Side-chain swaps in a minibinder against an Enterobacterales tail fiber domain-containing protein

The target was a tail fiber domain-containing protein from Enterobacterales, possibly a single domain of it.

Target sequence: MITNDHKAKCVYPVAKHEVGHWLAAYKLGWNPREIGIRVPESENTHHSYAMTSFKTKLNNITDVRSYARGRVMVLYSGMYSEYCNGRDFDMDGIMRSIKPDGGAYSDFWKAEEIYFFYYNTIDNPLSWDKEFGLIANDVKELILANHNFLHSVSEYITNMSTHIGQVIKVSSDELERLYKSSTC

Starting binder sequence: MDEEAQYYLRAFRRFRFAQAVGVELDPDDREILRRNRDRALRLFSRYFSPEEIREMREAFERL

A model of the two together, with the target as the first chain:
Amino acid sequence: MITNDHKAKCVYPVAKHEVGHWLAAYKLGWNPREIGIRVPESENTHHSYAMTSFKTKLNNITDVRSYARGRVMVLYSGMYSEYCNGRDFDMDGIMRSIKPDGGAYSDFWKAEEIYFFYYNTIDNPLSWDKEFGLIANDVKELILANHNFLHSVSEYITNMSTHIGQVIKVSSDELERLYKSSTC
Amino acid sequence: MDEEAQYYLRAFRRFRFAQAVGVELDPDDREILRRNRDRALRLFSRYFSPEEIREMREAFERL
Repeated sequence: MITNDHKAKCVYPVAKHEVGHWLAAYKLGWNPREIGIRVPESENTHHSYAMTSFKTKLNNITDVRSYARGRVMVLYSGMYSEYCNGRDFDMDGIMRSIKPDGGAYSDFWKAEEIYFFYYNTIDNPLSWDKEFGLIANDVKELILANHNFLHSVSEYITNMSTHIGQVIKVSSDELERLYKSSTC
Repeated sequence: MDEEAQYYLRAFRRFRFAQAVGVELDPDDREILRRNRDRALRLFSRYFSPEEIREMREAFERL
């Protein structure tokens, strides 16, 4: 059995991270599938996921640009969700999370590669930093606007956790139901 | 890409992220980039255009 302290420090943040990925994909209209949370042994160590990647048809440069931008948003939404308290973001936590030992390391370098590609599709772009800042602001707005949903699902998952290595899955149907009830 | 080049590039990309979102870069990453600027830029020159290298060099000056 895991302690309430372990749930708060290790399970809740991981759950919120993955629900963040799911939310971003959902709001983009990408019909994300389930999330799976593996109860971690320690902070910053987890093998959890959100099923947000799938094949799609991209017919022109506008489709490519929009898809690339959305992928960057989905990848960043995990860490921004995890480090959001409902009013603000723990940016020091985010900066720690994107280092090699951090839970968002893989998300970050994947998003970075896709952002480079995205930037090269823009006609008459703003500077690298300014175009990136626009995406980051969109993610922050998305996460803040939906924090109650993110928190509620994360608590739901955390309350189901009992032991290290337990896998908790939440279906897309259940996530959609929870989302729609939080926005009424 | 060469493993060493990737190591510096990933630290450099964390620096650019910090700048874009207006936060302080982690002290360890700042030190890695400060100590290795010239070598990082030489390694990057194998993979990036001259224009891209100029932009990176300018960013390093703000480190």

Nothing was measured here, and all structures and effects on binding came from computational prediction.

In the first step, putting R16T into the binder left predicted affinity about level. Arg16, in the binder's first helix, had formed a salt bridge with target Asp129, whereas the short, neutral threonine lay against target Trp128. The salt bridge appeared dispensable. The starting design remained the template, the design on which the next swap was made.

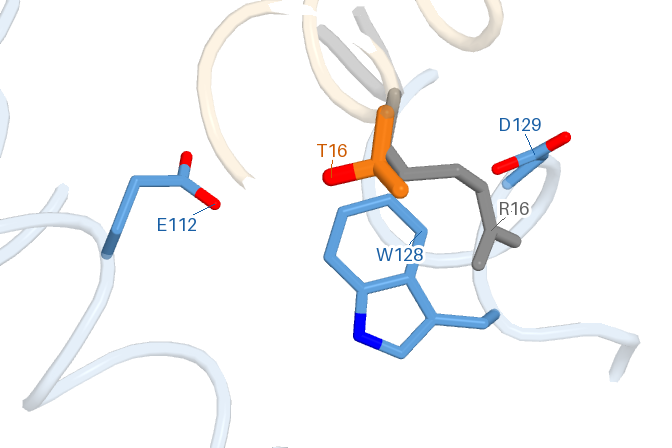
R16T beside target Glu112, Trp128 and Asp129, with the old side chain in gray, the new one in orange and target residues in blue. The close-ups each come from a single predicted structure, whose polar contacts are dashed; the description keeps to bonds found in a majority of the models.

The next swap was F17L, and the predicted outcome was a large decline in binding. Binder Phe17, also in the first helix, had nestled among target Met79, Ile94, Met95, Ile98, Phe108 and Phe132. Leucine reached only Met95, Phe108 and Phe132, suggesting that a smaller hydrophobic group could not fill this pocket as the ring had.

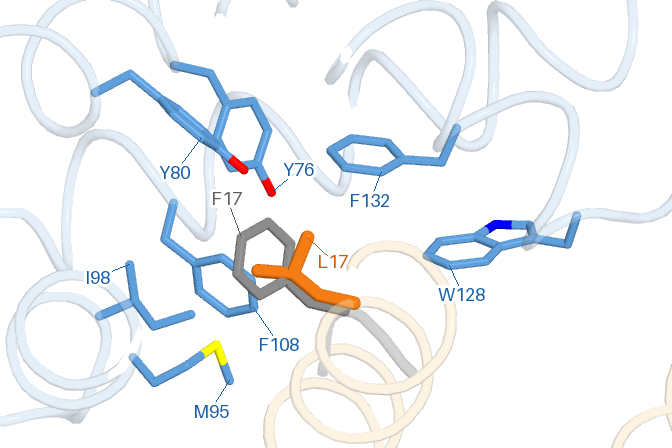
F17L among target Tyr76, Met95, Ile98, Phe108 and Phe132.

D28S left modelled binding essentially as it was. In the binder's second helix, serine replaced the aspartate's salt bridge to target Lys99 with a hydrogen bond to the same residue. A charge seemed unnecessary here, and the template was unchanged.

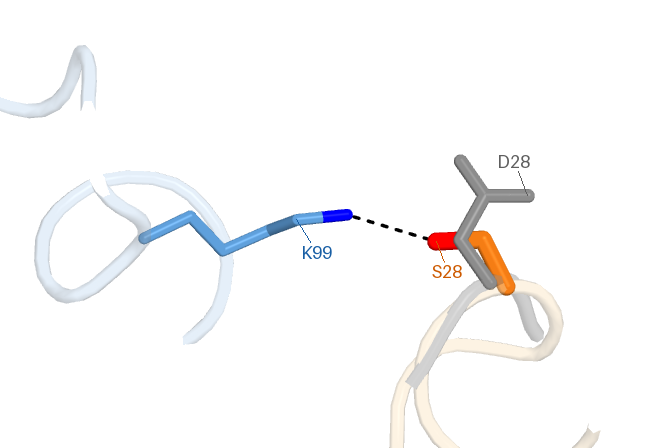
D28S beside target Lys99.

With F17H, the binder was predicted to bind worse. Histidine kept a ring against target Phe108 and Phe132, touched Tyr76 and hydrogen-bonded to Tyr80, but lost Met79, Ile94, Met95 and Ile98. The polar contact probably did not repay the lost hydrophobic packing, and Phe17 was retained.

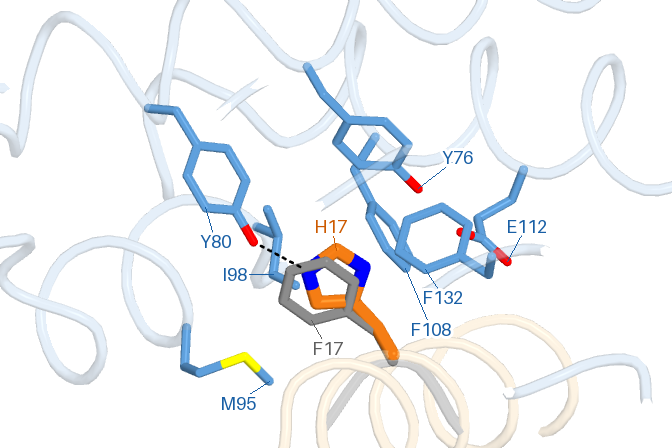
F17H among target Tyr76, Tyr80, Met95, Phe108 and Phe132.

R62L gave a binder computed to bind about as strongly as the template. Arg62, near the end of the binder's third helix, had only grazed target Asp129, and leucine made no lasting contact. Little seemed to be at stake, and the swap was not kept.

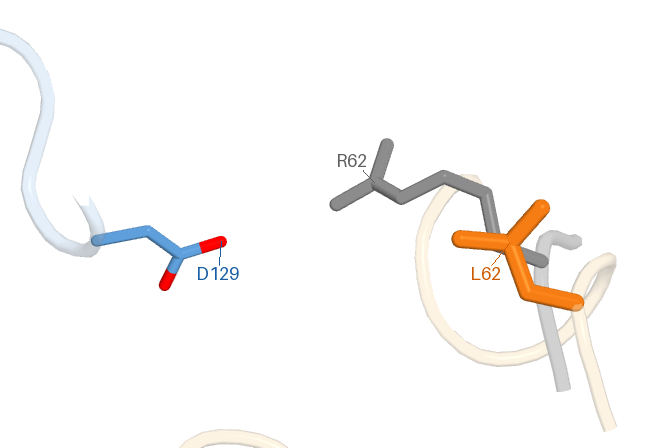
R62L near target Asp129.

The complex with the A20V variant was predicted to be about as tight as the template's. Valine sat against target Asp129 and Phe132 just as the first-helix alanine had, and binder Leu9 picked up target Trp109. A little extra bulk was apparently tolerated without benefit, so Ala20 stayed.

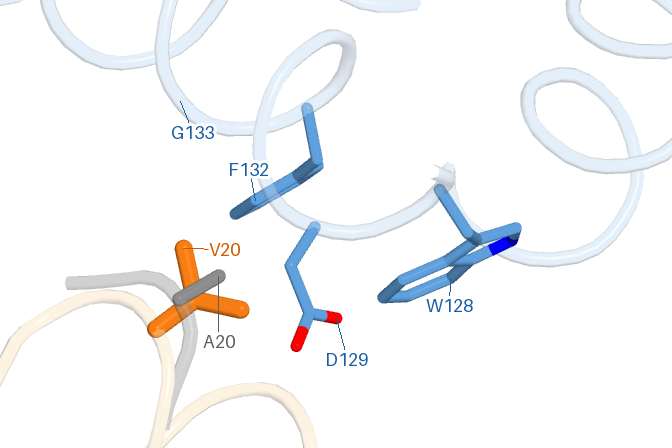
A20V beside target Trp128, Asp129, Gly133 and Phe132.

When R13K+F17L was introduced, predicted affinity fell steeply. Binder Arg13 had rested against target Glu112 and Phe17 had filled the hydrophobic pocket, but the variant could not be placed reliably on the target, leaving no new contacts to interpret. F17L alone had already been very damaging, so the lysine's effect remained unknown.

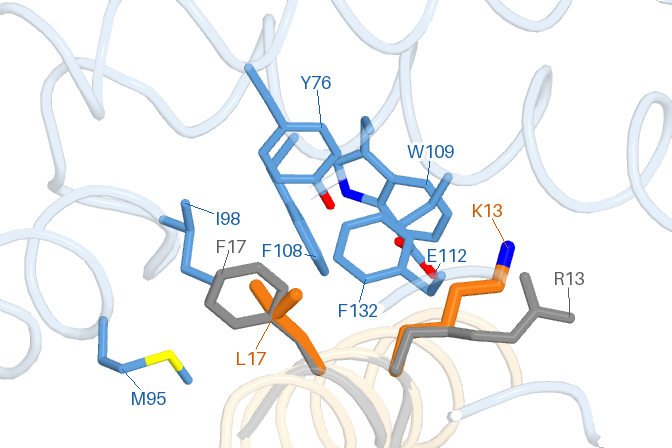
R13K+F17L with target Met95, Phe108, Trp109, Glu112 and Phe132.

The binder then received F17Q, and computed binding declined sharply. Glutamine hydrogen-bonded to target Tyr76 and touched Met95 and Phe132, but gave up the rest of the pocket. The binder shifted on the target, and its Ala20 left target Asp129 and Phe132. Together with leucine and histidine, this suggested that the site needed a group both large and nonpolar.

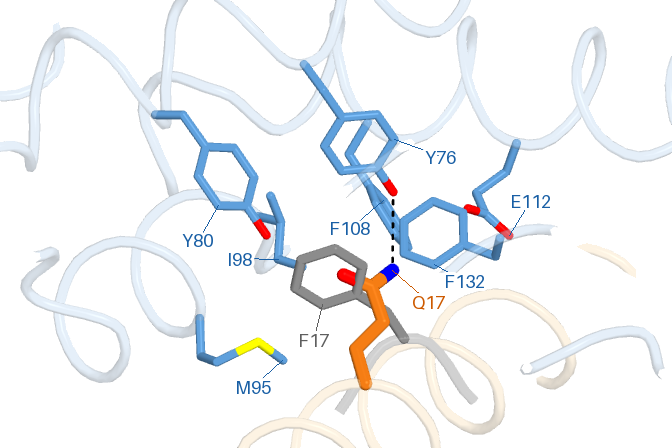
F17Q among target Tyr76, Tyr80, Met95, Phe108 and Phe132.

The effect of R10Q was to boost predicted binding. Like the arginine before it, this first-helix glutamine hydrogen-bonded to target Tyr105 and lay against Tyr105 and Trp109. Elsewhere, binder Phe17 traded target Met79 for Tyr76, and binder Asp28 lost its salt bridge to target Lys99. The contacts did not explain the gain, although a shorter, neutral side chain may have suited this aromatic patch. The variant became the template.

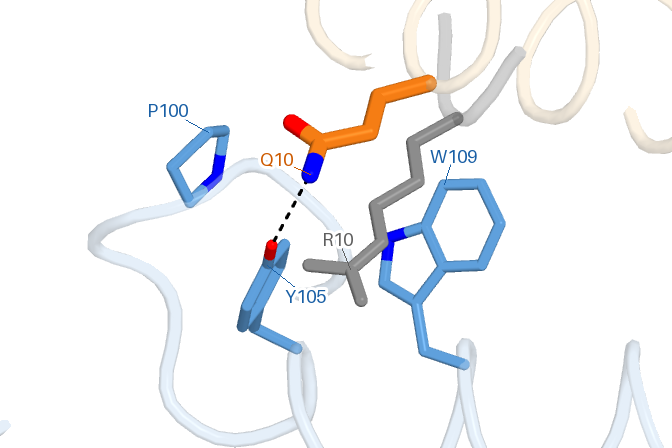
R10Q beside target Pro100, Tyr105 and Trp109.

As for Q10L+A20R, the binder ended up binding worse in the prediction. Leu10 kept the packing on target Tyr105 and Trp109 but could not form the hydrogen bond. Arg20 stayed against target Asp129 and Phe132 and added a salt bridge to Glu112, while binder Val21 lost target Phe132. Either the lost hydrogen bond or crowding at position 20 could have been responsible, and neither swap was kept.

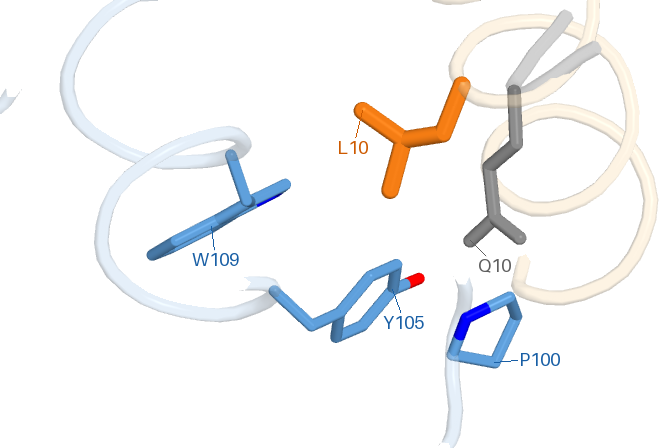
Q10L, from Q10L+A20R, beside target Pro100, Tyr105 and Trp109.

Evaluation of Q6L+E52T gave a binder predicted to bind more strongly than the template. Neither original residue had held a steady contact. Leu6, early in the first helix, now lay against target Trp109, while Thr52 in the third helix still had no stable partner. Binder Leu9 also reached Trp109, and binder Arg13 gained a salt bridge to target Glu113. Covering the tryptophan with leucines was a plausible benefit, but the swaps were not tested separately. Both entered the template.

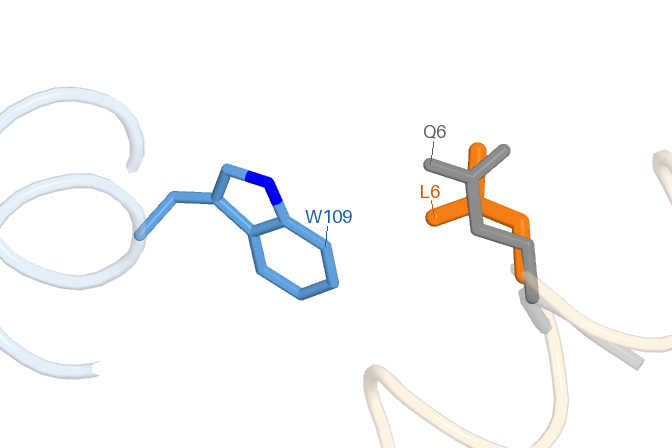
Q6L, from Q6L+E52T, beside target Trp109.

The A11L variant formed a tighter modelled complex than the template. Neither alanine nor leucine at this first-helix position made steady contact with the target, so the effect was presumably indirect, perhaps through the binder's own packing. Binder Gln10 gained target Pro100 but lost its hydrogen bond to Tyr105, binder Thr52 reached target Phe116, and binder Asp26 released target Lys99. The swap was carried forward.

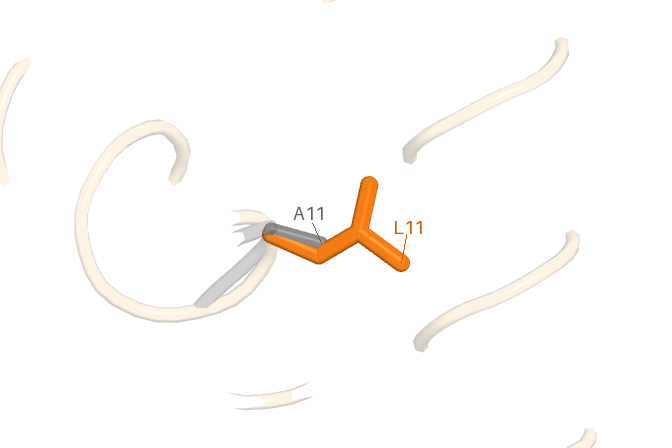
A11L, with no target residue close enough to be drawn.

With V23A+T52E in the binder, predicted affinity dropped markedly. Ala23, in the loop after the first helix, still touched target Met91 and Met95, though with less hydrophobic surface than valine offered. Restoring glutamate at binder position 52 removed the contact with target Phe116, and binder Leu9 lost target Trp109. Thinner nonpolar packing at either swapped site could have contributed, and the template stood.

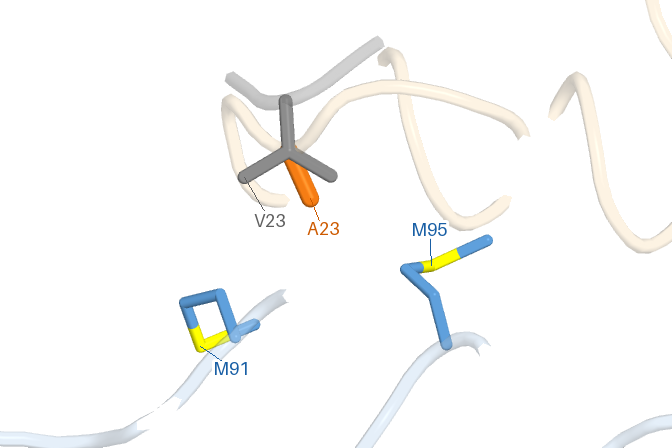
V23A, from V23A+T52E, beside target Met91 and Met95.

The following swap, A20L, brought a large decline in computed binding. Leucine met target Asp129 and Phe132, as alanine had, but binder Arg13 lost its salt bridge to target Glu113 and binder Arg16 left target Trp128. Since valine had been tolerated on an earlier template, the longer leucine may have exceeded the available space and nudged the helix away. Ala20 was retained.

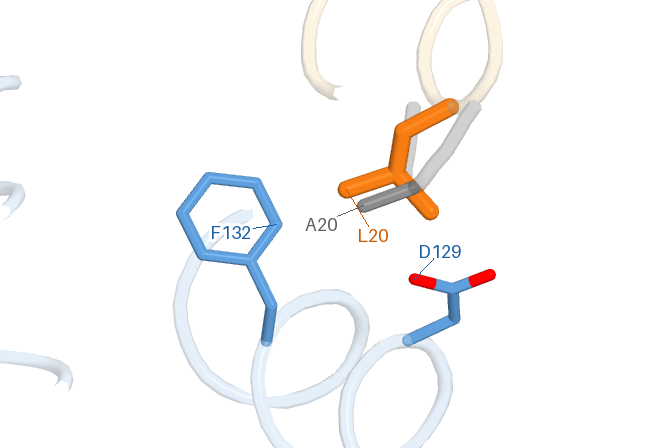
A20L beside target Asp129 and Phe132.

What R16Y did was reduce predicted binding. Binder Arg16 by now lay against target Trp128, and tyrosine kept that contact while adding Phe116, so the contacts did not account for the decline. Given that threonine had been accepted earlier, a broad, rigid ring may simply have fitted poorly. The swap was dropped.

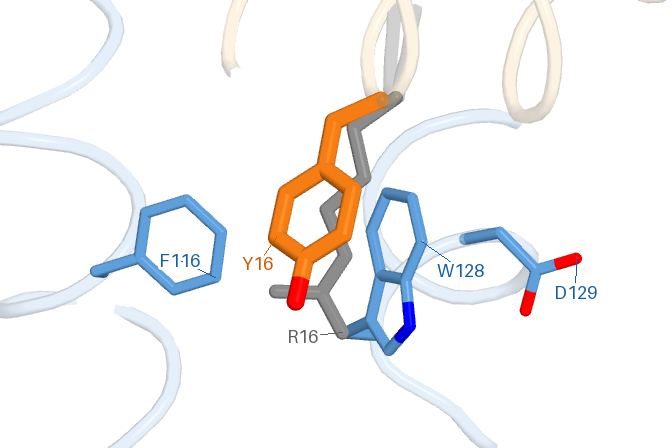
R16Y beside target Phe116, Trp128 and Asp129.

With R13H+L25M, the binder was expected to bind far worse than the template. Arg13 had stretched along target Phe108, Trp109 and Glu112 and formed a salt bridge with Glu113. Histidine kept Phe108 and hydrogen-bonded to Glu112, but lost Trp109 and the salt bridge. In the binder's loop, Met25 only brushed target Met95, as leucine had. The loss of arginine's reach and charge was the likelier cause, although it was not isolated, and neither swap was kept.

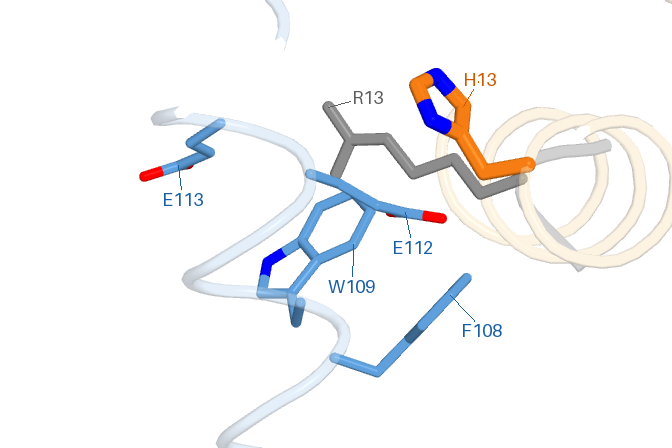
R13H, from R13H+L25M, beside target Phe108, Trp109, Glu112 and Glu113.

The best design overall carried Q6L+R10Q+A11L+E52T. It was predicted to bind far better than the starting binder, with a confidently modelled interface.

Final binder sequence: MDEEALYYLQLFRRFRFAQAVGVELDPDDREILRRNRDRALRLFSRYFSPETIREMREAFERL

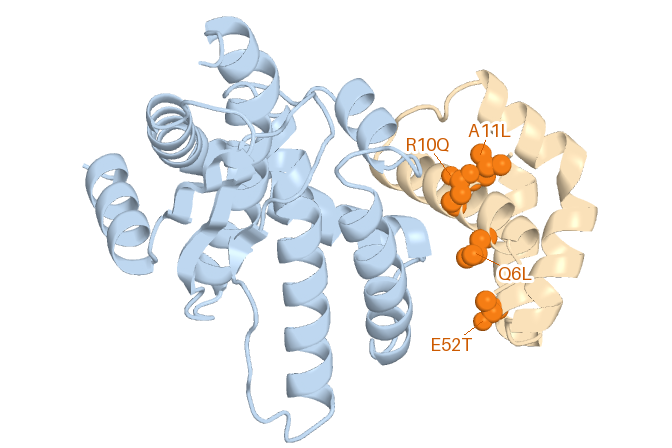
The final complex, with the target in pale blue, the binder in pale orange and the side chains that differ from the start as orange spheres.

Taken together, the predictions favored a binder whose first helix seated a large, nonpolar aromatic ring in the pocket formed by target Tyr76, Ile94, Met95, Ile98, Phe108 and Phe132. Binder Phe17 did this, and its smaller or more polar replacements all fared worse. Around it, binder Ala18, Val21 and Val23 covered the target's Met91 and Met95 patch, and binder Arg14 lay along target Ile98, Lys99 and Phe108, although none of these binder residues was varied alone. Binder position 20, facing target Asp129 and Phe132, suited a small side chain such as alanine or valine.

Near target Trp109, the predictions favored glutamine over arginine at binder position 10. The best design also had leucines at 6 and 9 against that ring, a long, positive Arg13 reaching target Glu113, and Thr52 against target Phe116, though their individual contributions were not established. Leucine at binder position 11 helped without steadily touching the target.

The predictions argued against shrinking or polarizing Phe17, placing leucine at position 20 or tyrosine at 16 and, less certainly, shortening Arg13 or Val23. The binder's salt bridges to target Lys99 and Asp129 appeared expendable, and new polar contacts did not make up for lost packing in the hydrophobic pocket.